Researcher: One glutamate stands out on this target: it is the only charged residue in a site that is otherwise greasy or neutral. The target is the Tir chaperone protein, CesT, and the binder is a 77-residue minibinder. These are the starting sequences.
Target: MTQQETLDDFRQKFQDLIRSFCALCDIPDEAEGILKGGPLAVNEVAFSLSHNVDISPQALLVYCDFGPVAEGREAEAYRALLEANMVLYSANGPMYTVSPLTSRVVFANNYPLAVLDARTLRNALAQLAGMARDWSKSQFLQDPPLRAKAASGGNLIQRQFGNPSLDNDPQGGSR
Starting binder: SDEEKEEEITEALEELSEELEEAESQEELMEIAMEIIRVLRAGRKRPEKFRKELEPIEMSLLTAYANAQSRLWAAMQ

Predicted starting complex, target first:
């Protein structure tokens, strides 16, 4: 398969994925707009989905609007986002960004087109929407409550520093 | 106490390192990453001596996250 045929295969996978996603979500008429970079809302959070062979021919690019940073605390909020990006840095990892046009926080992620189907995409967007809503509540500007070392500490997904129920919570503000 | 908070931070980072090794999905990995971010921010509030002690732990966690991301991507291929 030539390099051009391989690129066309990924372009087709992107088109098929978006059409299948829109059909799964009962919005088939929206597919052509979304394919051209038009907006998509999932759980009231805005997304832009794209494919750009110059960036990564194998990937679906997902941009999730997280919203504006708290007015009057921009320097602190942007620093926290840069700190978070250090944790997220990897070859195929996501990142926090800020739109130069709107100043809104945009979380950029990517997913491999070769294996992504409509149901997996829907679940991924729902997870990102939940992250956006959670982020908008604190914007990394509050210390999390220190978590109790409860029996449920074995739940790999639910670990937090600071369980609101008891143990631990130094209340240091960011500034 | 300050010593109790610092011990809790260290224990949490060790637990999160173990969770990275066992993560089975991109969804789990993202949730673990969010916890790591939160715990490291709690450590930033601690005295300089403790923050210096955390630096190698932080670098180990960043490496472990990148390795887990790579592993899960390879498993999807």
């Amino acid at each position: 398969m030539t390099q051009q045929e391989t690129l066309d295969d990924f372009r087709q996978k992107f088109q098929d994925l978006i059409r299948s996603f829109c059909a799964l979500c009962d919005i088939p008429d929206e597919a052509e707009g979304i394919l051209k970079g038009g907006p998509l809302a999932v759980n009231e959070v805005a997304f832009s989905l794209s494919h750009n062979v110059d960036i990564s021919p194998q990937a679906l690019l997902v941009y999730c609007d997280f919203g504006p940073v708290a007015e009057g605390r921009e320097a602190e909020a942007y620093r926290a986002l840069l700190e978070a990006n250090m944790v997220l840095y990897s070859a195929n990892g996501p990142m926090y960004t800020v739109s130069p046009l709107t100043s809104r926080v945009v979380f950029a992620n990517n997913y491999p087109l070769a294996v992504l189907d409509a149901r997996t995409l829907r679940n991924a967007l729902a997870q990102l929407a939940g992250m956006a809503r959670d982020w908008s509540k604190s914007q990394f500007l509050q210390d999390p409550p220190l978590r109790a070392k409860a029996a449920s500490g074995g739940n790999l997904i639910q670990r937090q520093f600071g369980n609101p129920s008891l143990d631990n919570d130094p209340q240091g503000g960011s500034r | 106490s300050d010593e109790e908070k610092e011990e809790e931070i260290t224990e949490a980072l060790e637990e999160l390192s173990e969770e990275l090794e066992e993560a089975e999905s991109q969804e789990e990995l993202m949730e673990i990453a969010m916890e790591i971010i939160r715990v490291l921010r709690a450590g930033r509030k601690r005295p300089e001596k403790f923050r210096k002690e955390l630096e190698p732990i932080e670098m180990s966690l960043l490496t472990a996250y990148a390795n887990a991301q790579s592993r899960l991507w390879a498993a999807m291929q």
What does the starting binder place around that glutamate?

Modeller: The glutamate is the target's E83. The binder's R41 and R44, both on helix 2, form salt bridges with it. Beside it lies a greasy stretch of target, including V87, L88, M131 and F140, which the binder's M34 and I37 cover. Farther along, M30 meets the target's P94 and F107, while helix 3 lays W73 and M76 over N110, Y111, P112 and V115. Structures and outcomes alike come from a computer model; they are likely, but nobody has checked them by experiment.

Researcher: Start with Q69H, on helix 3. Is this mutant an upgrade or a downgrade for binding?

Modeller: A predicted upgrade, so H69 joins the reference. Q69 touches the target's S90, and its side chain hydrogen-bonds to the backbone of N92. H69 hydrogen-bonds to S90 instead and also rests against N92 and G93. The likely reason is that histidine pairs a polar group with a flat ring, which suits this small, polar loop.

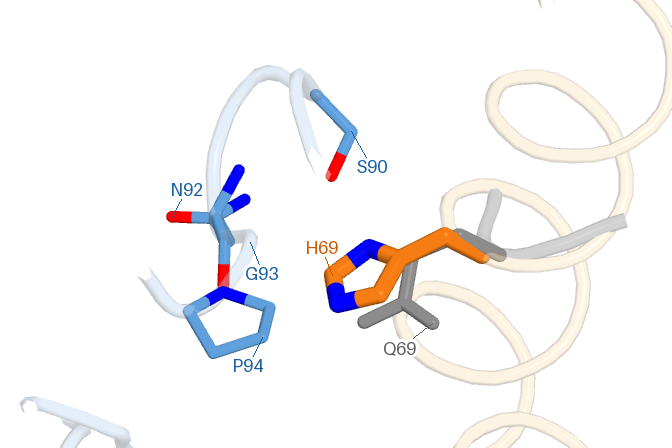
Q69H in close-up, with the old side chain in gray, the new one in orange and the target's S90, N92, G93 and P94 in blue. Throughout, dashed lines are the polar contacts of just the one model drawn; the description keeps to bonds found in a majority of the models.

Researcher: Next is E27L, on helix 2. How does predicted affinity change?

Modeller: It falls, so E27 stays. The backbone at E27 hydrogen-bonds to the target's Q127, and the side chain lies against the same residue. L27 touches A124 as well as Q127, but that backbone bond is gone. Its loss may contribute, though one edit can't prove it.

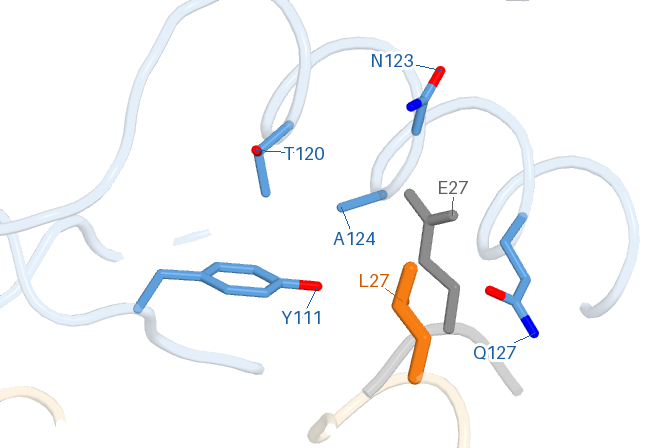
E27L beside the target's Y111, T120, N123, A124 and Q127.

Researcher: Now two edits together: E3W on helix 1 and Y65F on helix 3. Would this mutant bind less well than the reference?

Modeller: Yes, less well, by prediction, and neither edit is kept. Position 3 has no steady target contact before or after. Y65 touches the target's V87 and L88, while F65 keeps only L88. M30 also shifts, gaining L88 and losing Q127. Losing the tyrosine's hydroxyl may matter, but the pair can't be separated.

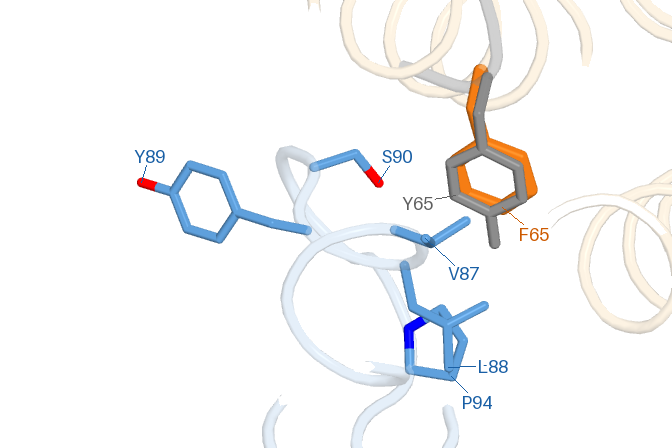
Y65F near the target's V87, L88, Y89, S90 and P94.

Researcher: Another pair: E15K on helix 1 and E31G on helix 2. Upgrade or downgrade?

Modeller: Neither; the model expects a sideways move, and the reference is unchanged. E15 only grazes the target's K149, and K15 has no steady contact, as might be expected when two positive charges repel. Position 31 just brushes Q127 either way. The binder's K45 also loses a salt bridge with the target's D143, with no visible penalty overall.

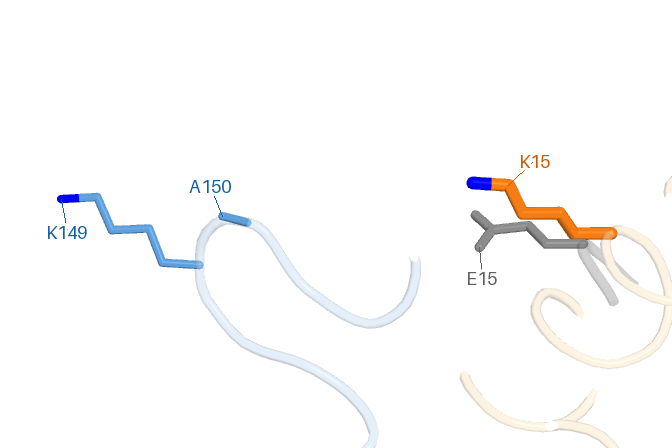
E15K near the target's K149 and A150.

Researcher: Take E15D on helix 1 with M30S on helix 2. What happens to predicted affinity?

Modeller: It falls, and both edits are dropped. M30 in the reference sits among the target's P94, F107, Q127 and M131. For this mutant the model doesn't settle on a binding pose, so there are no new contacts to read. Serine is small and polar, so it probably fills that greasy pocket poorly, but E15D came along too.

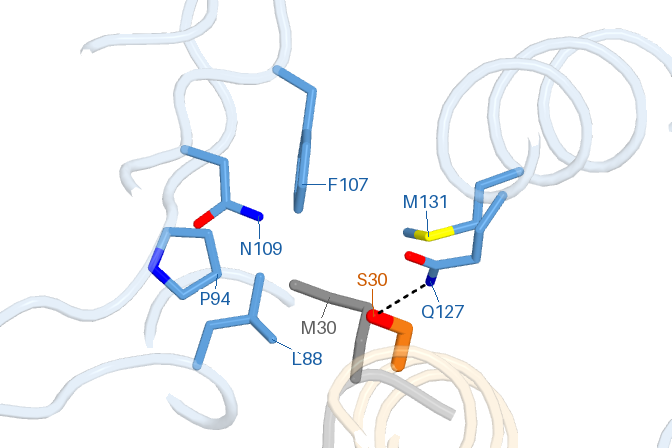
M30S among the target's L88, P94, F107, N109, Q127 and M131.

Researcher: I36V, on helix 2, trims one carbon. Would it bind less well than the reference?

Modeller: No, better, according to the model, and V36 is carried forward. Both side chains touch the target's V87. The pose shifts a little, but the listed contacts don't explain the gain.

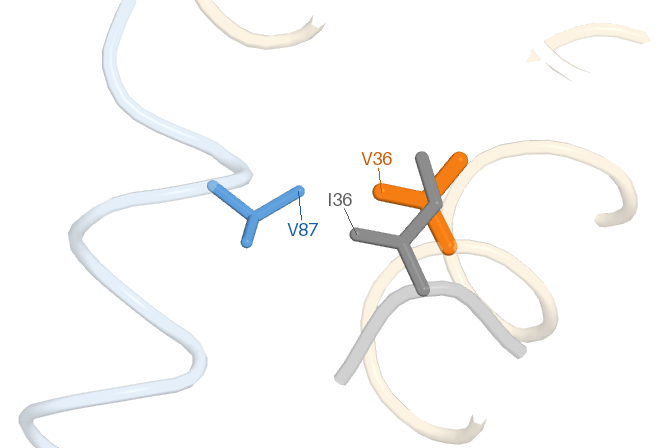
I36V facing the target's V87.

Researcher: What about R38L, also on helix 2: upgrade or downgrade?

Modeller: A predicted downgrade, so R38 stays. Arginine makes only slight contact with the target's P145, whereas L38 lies against F140. A greasy contact gained and a worse result don't fit together simply, and the contacts leave it unexplained.

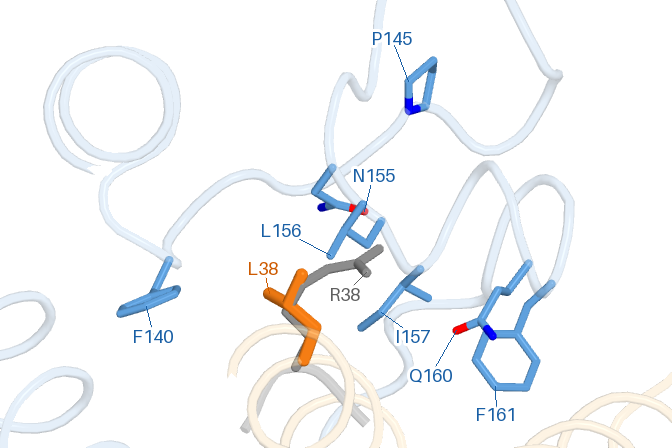
R38L with the target's F140, P145, N155, L156, I157, Q160 and F161.

Researcher: Three edits now: M34E on helix 2, with H69A and M76Q on helix 3. How does predicted affinity change?

Modeller: It falls a long way, and all three are rejected. In the reference, M34 covers the target's L88 and M131, H69 holds S90 and its neighbours, and M76 covers P112 and V115. The mutant gets no dependable pose. A negative charge facing L88 and M131 is a plausible problem, but the trio can't be untangled.

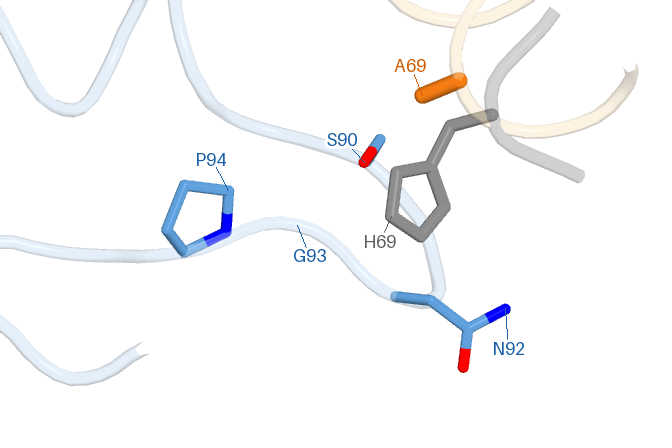
H69A near the target's S90, N92, G93 and P94.

Researcher: E31R and A42I, both on helix 2. Would this mutant bind less well than the reference?

Modeller: No, it is predicted to bind better, and both edits enter the reference. R31 still only skims the target's Q127. A42 has no steady contact, while I42 reaches L146. That new greasy contact may help, but the pair hides which edit matters.

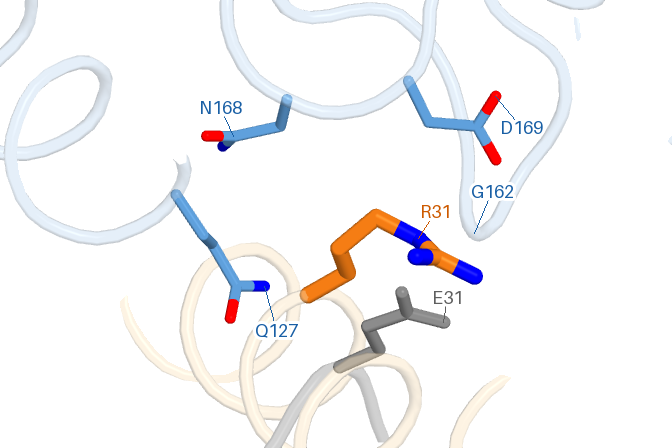
E31R near the target's Q127, G162, N168 and D169.

Researcher: Next, E8A on helix 1 with M30F and M34I on helix 2. Upgrade or downgrade?

Modeller: A large predicted downgrade; none is kept. F30 still meets the target's P94, F107 and M131 but loses Q127. I34 leaves L88 and M131 for F140. New polar links appear elsewhere, including a salt bridge from the binder's R31 to the target's D134, yet V36 loses V87 and I37 loses L88. The weakened greasy centre probably outweighs those links, whichever edit is to blame.

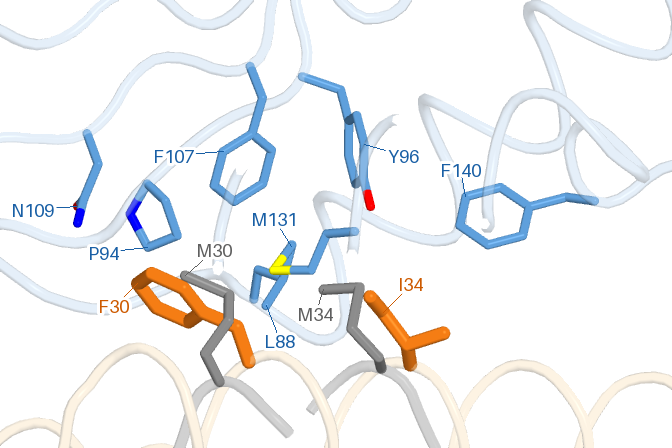
M30F and M34I with the target's L88, P94, Y96, F107, N109, M131 and F140.

Researcher: V36A on helix 2 and A66W on helix 3 come together. What does that do to predicted affinity?

Modeller: It drops sharply, and the reference stands. V36 touches the target's V87, and A66 lies close to Y89 and S90 with little real contact. The mutant has no reliable pose. Tryptophan is far larger than alanine and may not fit there, though V36A could share the blame.

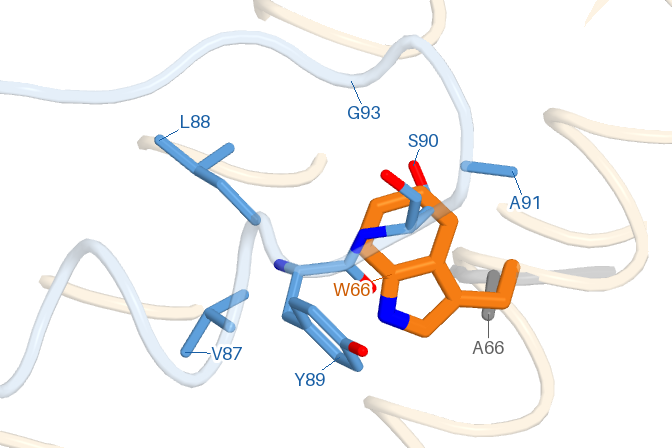
A66W, laid onto the earlier design's pose, by the target's V87, L88, Y89, S90, A91 and G93.

Researcher: E15S on helix 1 and M30Q on helix 2. Would this one bind less well than the reference?

Modeller: Yes, much less well, by prediction, so both are dropped. E15 has no steady contact here, while M30 still sits among P94, F107, Q127 and M131 of the target. Again the model finds no trustworthy pose. A polar amide probably suits F107 and M131 badly, as serine's hydroxyl might, but this too is a paired test.

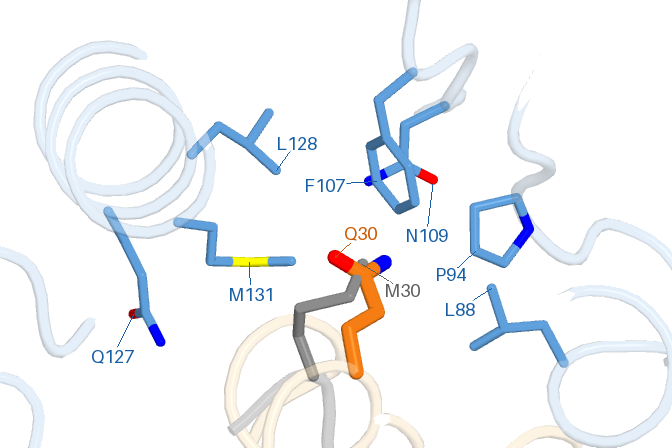
M30Q among the target's L88, P94, F107, N109, Q127, L128 and M131.

Researcher: Back to position 27 with E27R alone. Upgrade or downgrade?

Modeller: A predicted downgrade, and E27 remains. R27 keeps the backbone hydrogen bond to the target's Q127 and adds contact with N123. So losing that bond can't be the whole story at this position, and the contacts don't show what is.

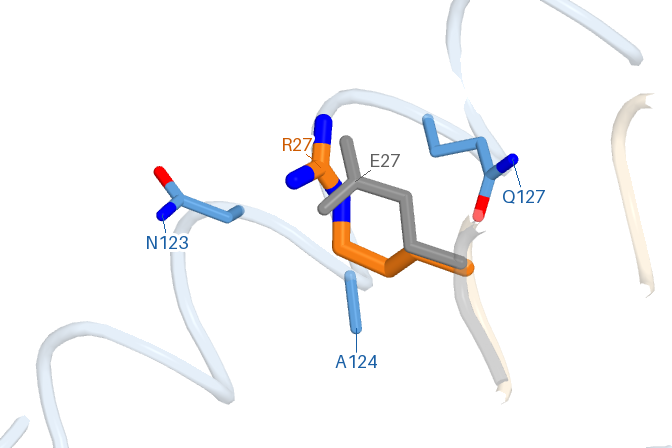
E27R beside the target's N123, A124 and Q127.

Researcher: Three edits: L16K on helix 1, R38Q on helix 2 and M76F on helix 3. How does predicted affinity change?

Modeller: It falls, and none is adopted. Position 16 has no steady contact either way. Q38 keeps the target's P144 but loses the side-chain hydrogen bond to the backbone of P145. F76 keeps P112 and V115 and adds Y111, L116 and T120. Meanwhile M30 loses P94 and Q127, which may cancel the gain, but the edits can't be told apart.

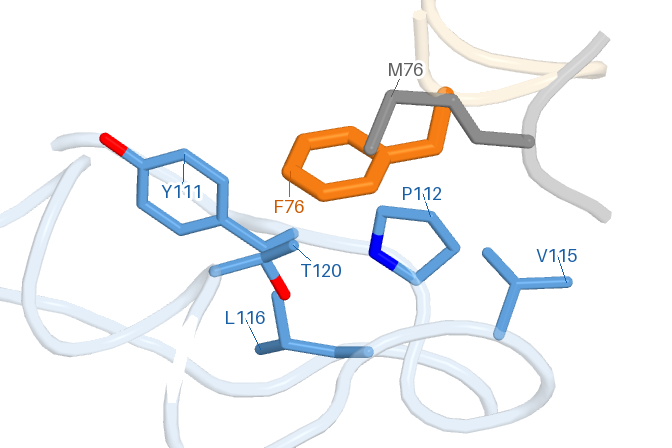
M76F, with the old binder laid onto the new pose, near the target's Y111, P112, V115, L116 and T120.

Researcher: Now M30F by itself. Would it bind less well than the reference?

Modeller: Yes, far less well, in the model's view, so M30 stays. F30 holds the target's P94 and M131 and gains N109, but loses F107 and Q127. I37 also loses L88 and F140. A stiff ring probably fits this pocket less well than flexible methionine, and here no other edit clouds the result.

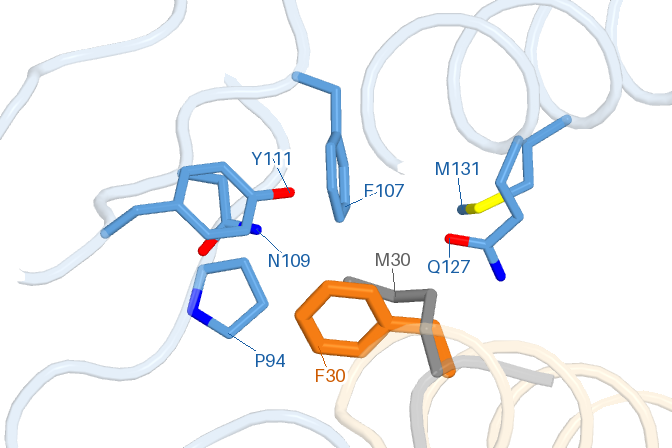
M30F with the target's P94, F107, N109, Y111, Q127 and M131.

Researcher: E8Y on helix 1, R41F on helix 2 and L62W on helix 3, together. Upgrade or downgrade?

Modeller: A predicted upgrade, and all three are carried forward. Y8 has no steady contact. R41 touches the target's F140 and hydrogen-bonds to its backbone; F41 gives up that bond but covers A80, E83 and F140. W62 keeps M86 and V87. V36 loses V87, and I42 loses L146. The extra aromatic surface may more than repay those losses, though no single edit can take the credit.

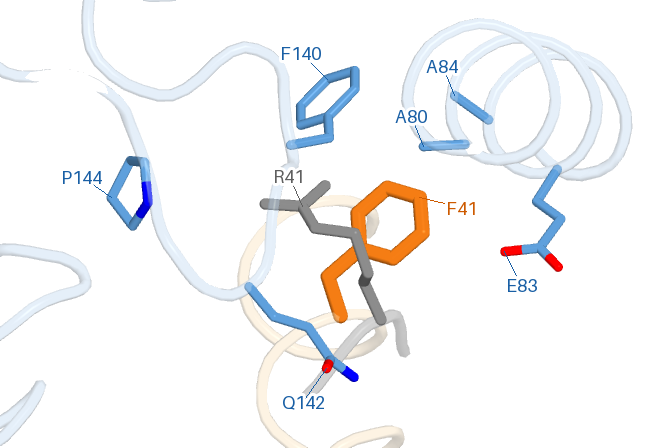
R41F near the target's A80, E83, A84, F140, Q142 and P144.

Researcher: Where does that leave the reference?

Modeller: This last mutant is the overall best, predicted to bind far more strongly than the start. It carries E8Y, E31R, I36V, R41F, A42I, L62W and Q69H.
Final binder: SDEEKEEYITEALEELSEELEEAESQEELMRIAMEVIRVLFIGRKRPEKFRKELEPIEMSLWTAYANAHSRLWAAMQ

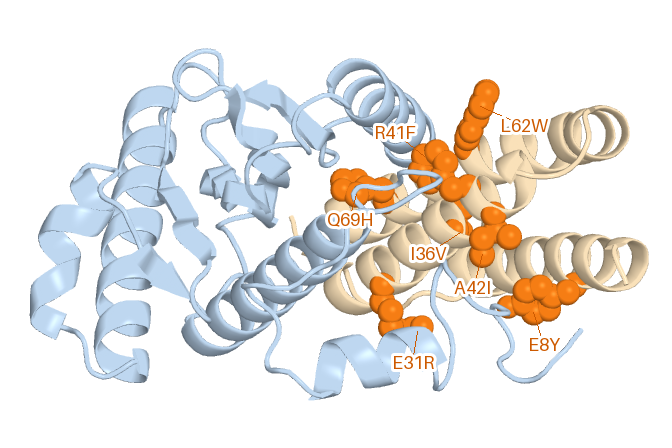
The whole final complex, with the target in pale blue, the binder in pale orange and the side chains that differ from the start as orange spheres.

Researcher: So what does this target want from a binder?

Modeller: The predictions favor a greasy centre on helix 2. Position 30 wants methionine: phenylalanine alone is costly, and serine and glutamine fail in company. M34 and I37 cover L88 and its neighbours; glutamate and isoleucine at 34 appear only in losing groups, and 37 is untested. At 36, valine beats isoleucine.

Beside E83, phenylalanine at 41 looks promising while R44 keeps the salt bridge, though F41 arrived with W62, which covers M86 and V87. On helix 3, histidine at 69 suits the S90 loop, W73 spans N92 to P112, and M76 covers P112 and V115. Keep E27 and R38 too, even though the reasons are unclear.

Avoid polar or charged side chains against the greasy centre, and be wary of bulk at 66, where tryptophan was tried only alongside V36A. Nor should a new contact be taken as a gain: L38 and R27 each add one and are still predicted to bind less well.